A binder at this site had to cover exposed nonpolar side chains while accommodating the charged and polar groups beside them. The target was an ADP-ribosyltransferase domain-containing protein from Gordoniaceae, possibly a single domain of it. All structures and outcomes here were computed, and none was confirmed by experiment.

Target sequence: MTADRVQALINALAKLPPYVGPVFRGTNLPADIVEFYVPGILVTEFAFVSTTADPASEFPVSTELEIFSRNGKSISALSVDPAEQEVLFPAYTTFEILGREVDPVTGKTCLRLTDTGWLGGIDPSRAVAGKVFSTPDQLGIGVDRVPSDQVTAMDRALAAARAARKAVPRRKRIVRSDKFWDDLPGTGLDA

Starting binder, a 92-residue minibinder: MSKEIKKFLKRQMKKAEKRIKKLKELAEKLDEDGKELIKALATILILVFNNQFEELVNSSDDDDVDFDEFDELYDEFMDDQKEYLEEFQELV

Predicted complex (target, then binder):
Amino acid sequence: MTADRVQALINALAKLPPYVGPVFRGTNLPADIVEFYVPGILVTEFAFVSTTADPASEFPVSTELEIFSRNGKSISALSVDPAEQEVLFPAYTTFEILGREVDPVTGKTCLRLTDTGWLGGIDPSRAVAGKVFSTPDQLGIGVDRVPSDQVTAMDRALAAARAARKAVPRRKRIVRSDKFWDDLPGTGLDA
Amino acid sequence: MSKEIKKFLKRQMKKAEKRIKKLKELAEKLDEDGKELIKALATILILVFNNQFEELVNSSDDDDVDFDEFDELYDEFMDDQKEYLEEFQELV
Repeated sequence: MTADRVQALINALAKLPPYVGPVFRGTNLPADIVEFYVPGILVTEFAFVSTTADPASEFPVSTELEIFSRNGKSISALSVDPAEQEVLFPAYTTFEILGREVDPVTGKTCLRLTDTGWLGGIDPSRAVAGKVFSTPDQLGIGVDRVPSDQVTAMDRALAAARAARKAVPRRKRIVRSDKFWDDLPGTGLDA
Repeated sequence: MSKEIKKFLKRQMKKAEKRIKKLKELAEKLDEDGKELIKALATILILVFNNQFEELVNSSDDDDVDFDEFDELYDEFMDDQKEYLEEFQELV
């Protein structure tokens, strides 16, 4: 894919409406890549990134990205299933790393991010697995200055979204539906 | 390869096919600016799927993974997506 073609795709995506709020992506990151995700560090992702606001999404993966989208582009109007609420980030989007934790029950790594906009001067020779990790000083002014109260608000929004995802019922819990929960025909309880 | 990963990839392939067909139908109803947007979007979505597929395949720790089966699934999917994208590029 040539640089001109990638830029044309970025320009096309820029025409879509922004989505503000929590979005999610499942992925498998090698442990040595996960180690770069240190709070306060910036990561520039060379690939286009697809995410969803749908809390019912489940992936057979070791890493979840929880992203507070600021300018990701909603494609819900164009999707087969609008309930998926798909949000795309253009190639070369830079994200600030807000946090890293391991879920002690599942063992999954959770990485909390927010997009910080577009930054010039990214040296592609520094890429590791299609990503460049930078300190705010390496990228210059304006990027390292998400105010701490905004970071706190973003972290709270992501935590609330994560709690809502865990509260979504899962039907496979060895629930004997022949007894307590199938009490009335036609009740319309969630599956 | 884990049965769960194979099932997941097969579902994503079917979803990608339905998505590309839907975008093609939408593009047929749009003016030239809309067609170009939909073509770009279809291209982006194929690139996103390719990256997701490679991430899942390359990160498998299972030494018993049948790499020939993974390669076959990937080649099948890529051939299908190339065909759909070529048909897409021929839209007016």

The binder's second helix lay against target Leu9, Leu13, Phe48, Ile75 and Leu78, while its first helix formed salt bridges with target Glu84 and Glu86. Each trial was made on the baseline, the best design so far, and compared with it.

Computed for Lys22His, Leu41Ile, Leu47Met and Glu54Phe in trial 1: tighter binding to the target. Binder His22 kept lysine's contact with target Val80 and added a hydrogen bond to the Ser79 backbone. Binder Ile41 traded target Ile75 for Leu16 while holding Leu78, and the flexible Met47 reached target Leu9 as well as Met1 and Phe48. Position 54 had no steady partner before or after. The pose shifted, bringing binder Leu26 onto target Leu78. Fuller nonpolar packing and the new hydrogen bond plausibly helped, though neither was isolated. All four substitutions entered the baseline.

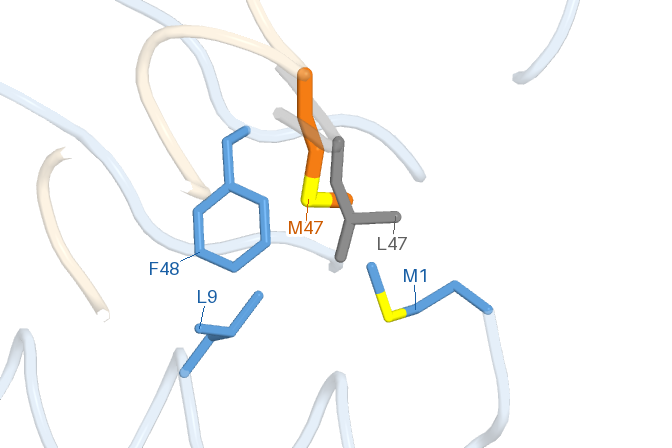
Leu47Met beside target Met1, Leu9 and Phe48, with the old side chain gray, the new one orange and target residues blue. Dashes in these pictures mark polar contacts in a single prediction; the text follows the consensus of the predictions, so the two can differ.

In trial 2, Lys6Phe and Leu9Val made predicted binding essentially no different. The pose shifted, but neither first-helix position touched the target steadily in either form, so the new side chains apparently had nothing to grip. The baseline stood.

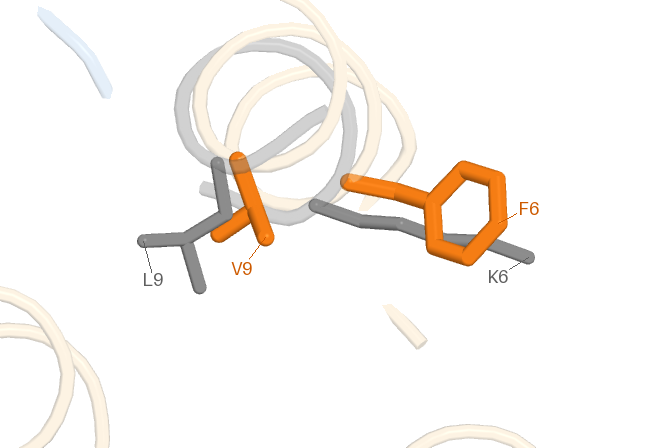
Leu9Val and Lys6Phe, with the old binder laid onto the new pose and no target residue close enough to draw.

Trial 3, Lys7Arg, Lys14Leu, His22Phe and Ile38Arg: a worse binder, by prediction. Binder Phe22 covered target Leu78, Ser79 and Val80 but could not form histidine's hydrogen bond. Arg38 put a charge against target Leu78, which binder Leu26 left as the pose shifted. These changes may have outweighed the new packing of binder Leu14 on target Trp181 and Arg7's faint contacts. The set was dropped.

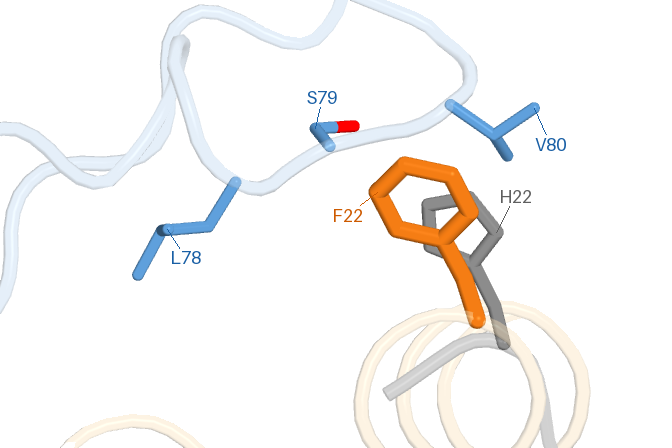
His22Phe with target Leu78, Ser79 and Val80.

Trial 4 combined Glu4Lys, Lys14Glu, Leu26Lys and Val48Met, and computed binding was weaker. Binder Lys26 gave up leucine's packing on target Leu78 and only grazed Ala77. The longer Met48 still met target Phe48 and Ser50, and both charge reversals lacked steady partners. Losing nonpolar cover was a plausible cost, but a different pose obscured the cause. Nothing was retained.

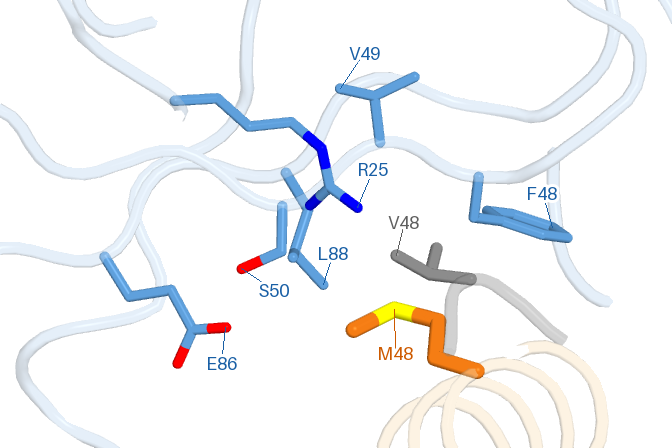
Val48Met among target residues including Phe48, Ser50 and Leu88.

Lys7Arg and Arg11Glu, in trial 5, left modelled binding about the same. Binder Arg7 gained a salt bridge with target Asp178, while position 11 stayed out of contact. In the shifted pose, binder His22 lost its hydrogen bond to target Ser79, so gain and loss may have cancelled. The baseline was unchanged.

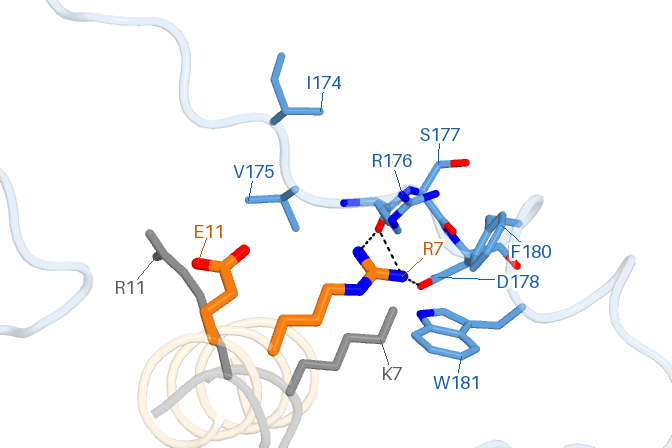
Lys7Arg and Arg11Glu with the target stretch around Arg176 and Asp178.

Trial 6, Phe8Tyr and Asp71Gln: a better predicted binder. The ring at binder position 8 moved from target Pro60 to Phe59. In the third helix, Asp71 had lacked a steady partner, whereas the longer, neutral Gln71 packed on target Ile174 and Val175 and hydrogen-bonded to the Val175 backbone. Binder Phe53 also settled on target Ile174, Asn58 bonded to that residue's backbone, and Leu56 made a backbone hydrogen bond with target Asn28. Closer engagement of these loops probably helped, although the substitutions were not tested separately. Both joined the baseline.

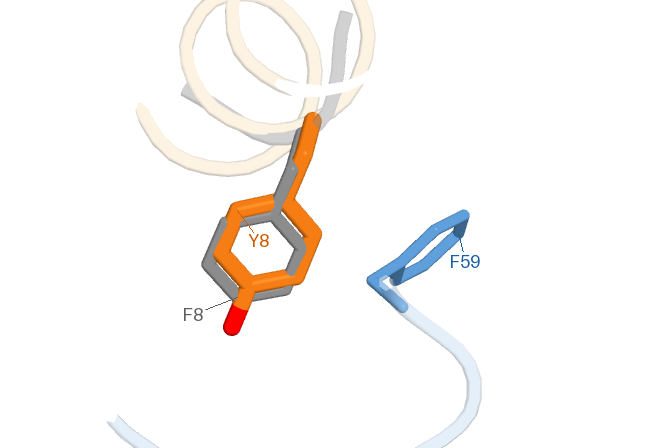
Phe8Tyr beside target Phe59, with the old binder laid onto the new pose.

Computed for Met1Val, Asn50Gln, Phe67Glu and Met78Trp in trial 7: weaker binding. Binder Phe67 had lain against target Lys172 and Arg173; glutamate, despite its complementary charge, made no steady contact. Binder Trp78 reached target Pro185, and positions 1 and 50 were marginal at most. As the pose shifted, binder Phe53 and Phe54 left target Ile174, and Tyr8 left Phe59. Lost aromatic packing seemed the likeliest cost, and the baseline stood.

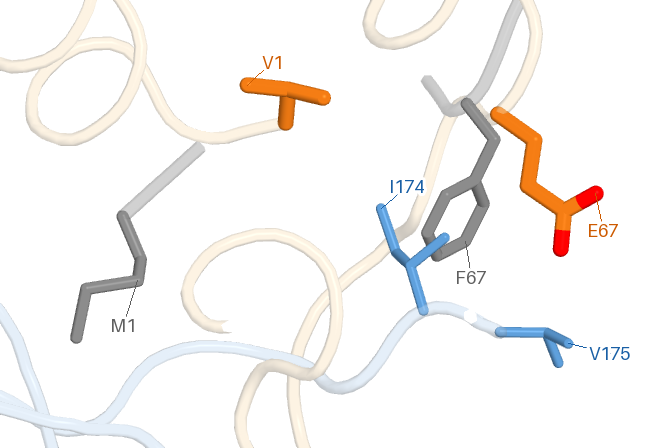
Phe67Glu and Met1Val, with target Ile174 and Val175 drawn and the old binder laid onto the new pose.

In trial 8, Leu37Val, Ile44Thr, Leu45Phe and Leu56Ile made predicted binding far weaker. The smaller, polar Thr44 kept target Phe48 but lost Leu9 and Leu13. Binder Val37 met target Lys15 instead of Ala12, and Ile56 kept its backbone bond but lost packing on target Thr27 and Asn28. The bulkier Phe45 still touched target Ile75 and Leu88. The second helix apparently fitted its nonpolar surface less well, and the set was discarded.

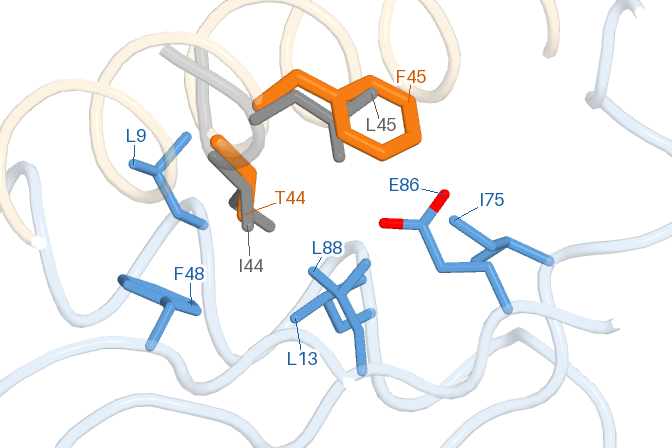
Ile44Thr and Leu45Phe with target Leu9, Leu13, Phe48, Ile75, Glu86 and Leu88.

Trial 9, Leu37Lys and Leu45Tyr: a much worse binder in the model. Binder Lys37 left target Ala12 for Leu16, bringing charge to a nonpolar surface. Tyr45 held target Ile75 and hydrogen-bonded to Glu86 but lost Leu88. Binder Tyr8 and Tyr74 also lost target Phe59 and Arg176, respectively. The new bond seemed poor compensation for disturbed packing, and neither substitution was kept.

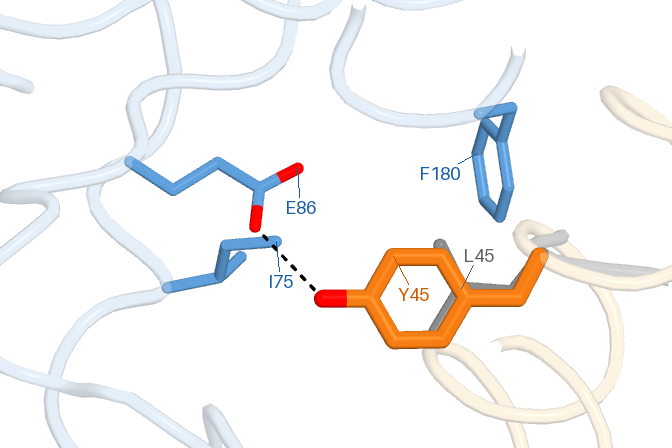
Leu45Tyr with target Ile75, Glu86 and Phe180, the old binder laid onto the new pose.

For His22Met and Asn51Met in trial 10, computed binding was weaker. Like phenylalanine, binder Met22 covered target Leu78, Ser79 and Val80 without the hydrogen bond, while Met51 firmed up a faint contact with target Ala47. The pose shifted: binder Arg19 gained target Val80, but binder Leu26, Leu56 and Phe67 each lost an interaction. Extra nonpolar contact apparently did not repay these losses, and the baseline remained.

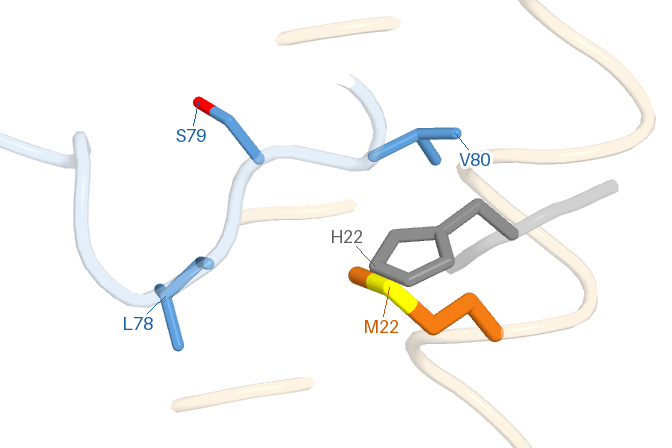
His22Met with target Leu78, Ser79 and Val80.

Lys15Glu and Glu55Trp, in trial 11, made little difference to expected binding. Binder position 15 lost only a glancing contact with target Glu84. Trp55 surrendered glutamate's salt bridge to target Arg25 and hydrogen bond to Thr27, but spread over Leu29, Pro30, Ala129, Lys131 and Leu189. Binder Lys82 also gained target Trp181. Broad packing may have replaced the polar interactions, but the pair was not adopted.

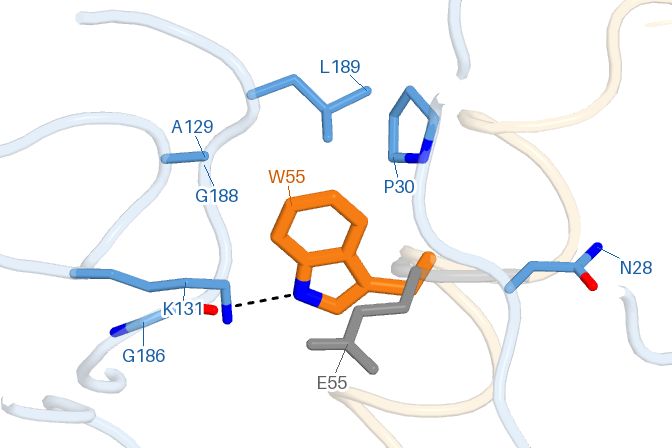
Glu55Trp among target residues including Pro30, Ala129, Lys131 and Leu189.

Trial 12, Ile44Met, Gln52Thr, Phe53Ile and Glu55Tyr: predicted to be a far worse binder. Tyr55 lost the same polar interactions without tryptophan's packing, merely brushing target Asn28, and binder Ile53 lost target Ile174. Met44 kept isoleucine's partners. Binder Thr52 gained a hydrogen bond to target Arg25 and Ile5 reached target Phe59, apparently too little to offset the losses. The set was dropped.

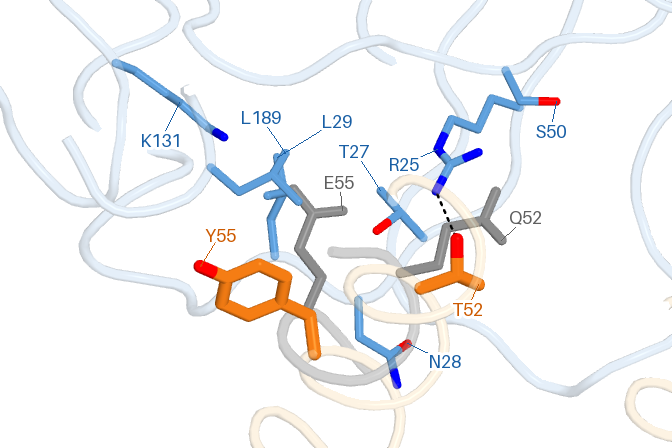
Glu55Tyr and Gln52Thr with target residues including Arg25, Thr27 and Asn28.

Computed for Leu37Ser, Ala40Ile, Ser60Lys and Lys82Glu in trial 13: much weaker binding. The small, polar Ser37 lost target Ala12, although binder Ile40 now packed on it and on target Leu9. Binder Glu82 moved from target Phe180 to Lys179, and Lys60 lost a faint touch on target Asn28. Binder Asn50 gained target Trp181, while Ile41 lost Leu16. Disrupted packing around position 37 was again a suspect. The baseline stood.

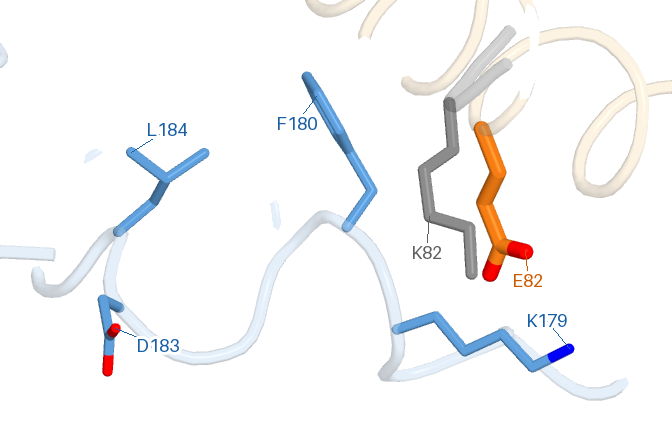
Lys82Glu with target Lys179, Phe180, Asp183 and Leu184.

In trial 14, His22Phe, Phe53Trp, Leu85Val and Glu86Ser weakened predicted binding. Binder Phe22 again lacked the bond to target Ser79, the larger Trp53 lost target Ile174, and the shorter Val85 lost target Phe180. Position 86 stayed out of contact. The pose shifted, and binder Leu26 and Lys82 left target Leu78 and Phe180, respectively. Any of these losses could have contributed, and nothing was carried forward.

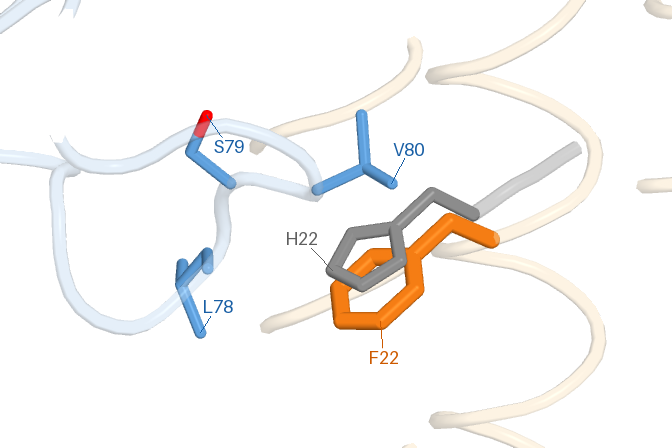
His22Phe against target Leu78, Ser79 and Val80.

Trial 15, Leu37Pro, Ile41Val, Ser59Ile and Gln89Asn: a far worse binder, as modelled. The variant could not be placed reliably, so its contacts were unknown. In the baseline, binder Leu37 and Ile41 had together covered target Ala12, Leu13, Leu16 and Leu78, Ser59 had met target Asn28 and Pro30, and Gln89 had no steady partner. Proline may have distorted the helix while valine thinned its packing. The set was discarded.

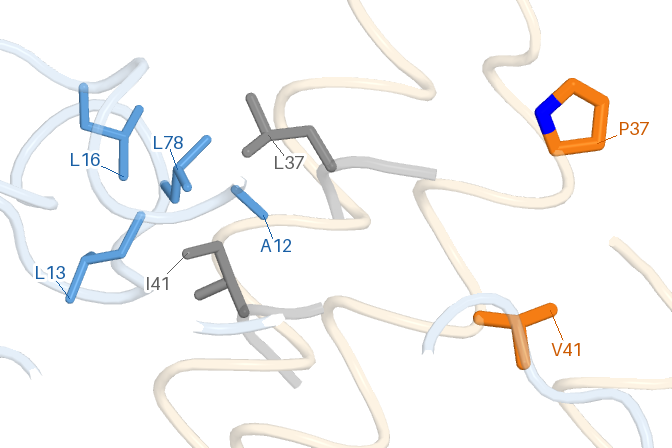
Ile41Val and Leu37Pro with target Ala12, Leu13, Leu16 and Leu78, the variant laid onto the earlier design's pose.

With Leu23Ile and Leu85Ile in trial 16, computed binding was weaker. Binder position 23 lost a slight contact with target Leu78, and Ile85 left target Phe180, only skimming Leu184 and Pro185. As with valine, branching near the backbone seemed to reach that ring less well than leucine did. Neither substitution was kept.

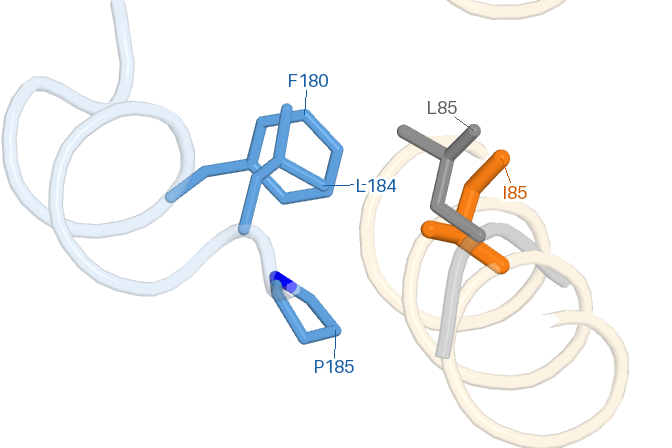
Leu85Ile with target Phe180, Leu184 and Pro185.

The overall best was the design from trial 6, carrying Phe8Tyr, Lys22His, Leu41Ile, Leu47Met, Glu54Phe and Asp71Gln. Its predicted binding was far better than the start's, and its interface was modelled with confidence.

Final sequence: MSKEIKKYLKRQMKKAEKRIKHLKELAEKLDEDGKELIKAIATILIMVFNNQFFELVNSSDDDDVDFDEFQELYDEFMDDQKEYLEEFQELV

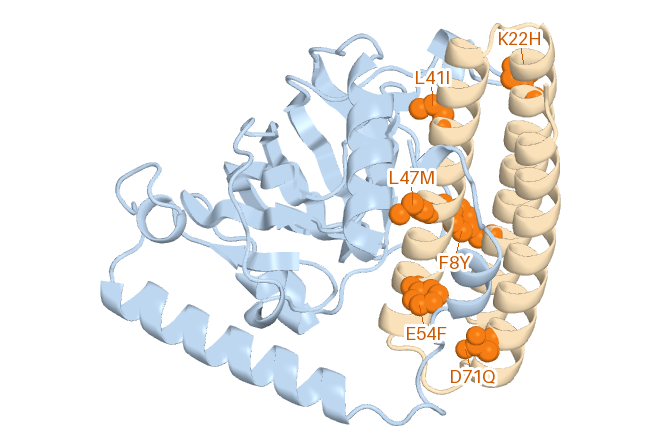
The whole final complex, with the target pale blue, the binder pale orange and side chains that differ from the start as orange spheres.

Because substitutions came in groups, the preferences at single positions remained inferences. The predictions favored an aliphatic face on the binder's second helix: Leu37, Ile41, Ile44, Leu45, Met47 and Val48 against target Leu9, Ala12, Leu13, Leu16, Phe48, Ile75, Leu78 and Leu88. Around it, they favored binder His22 and Gln71, whose side chains could both pack and hydrogen-bond to target backbone at Ser79 and Val175. They also favored phenylalanines at binder positions 53, 54 and 67 along the target's Lys172 to Arg176 loop, and leucines at 26 and 85 against target Leu78 and Phe180. Binder position 55 appeared to accept either glutamate's polar interactions or tryptophan's broad packing.

The changes to avoid, on these predictions, were replacing binder Leu37, which featured in most of the largest losses, placing aromatic rings at 45, and putting polar or charged side chains into the nonpolar face. Purely nonpolar residues at 22 and beta-branched ones at 85 also accompanied weaker computed binding.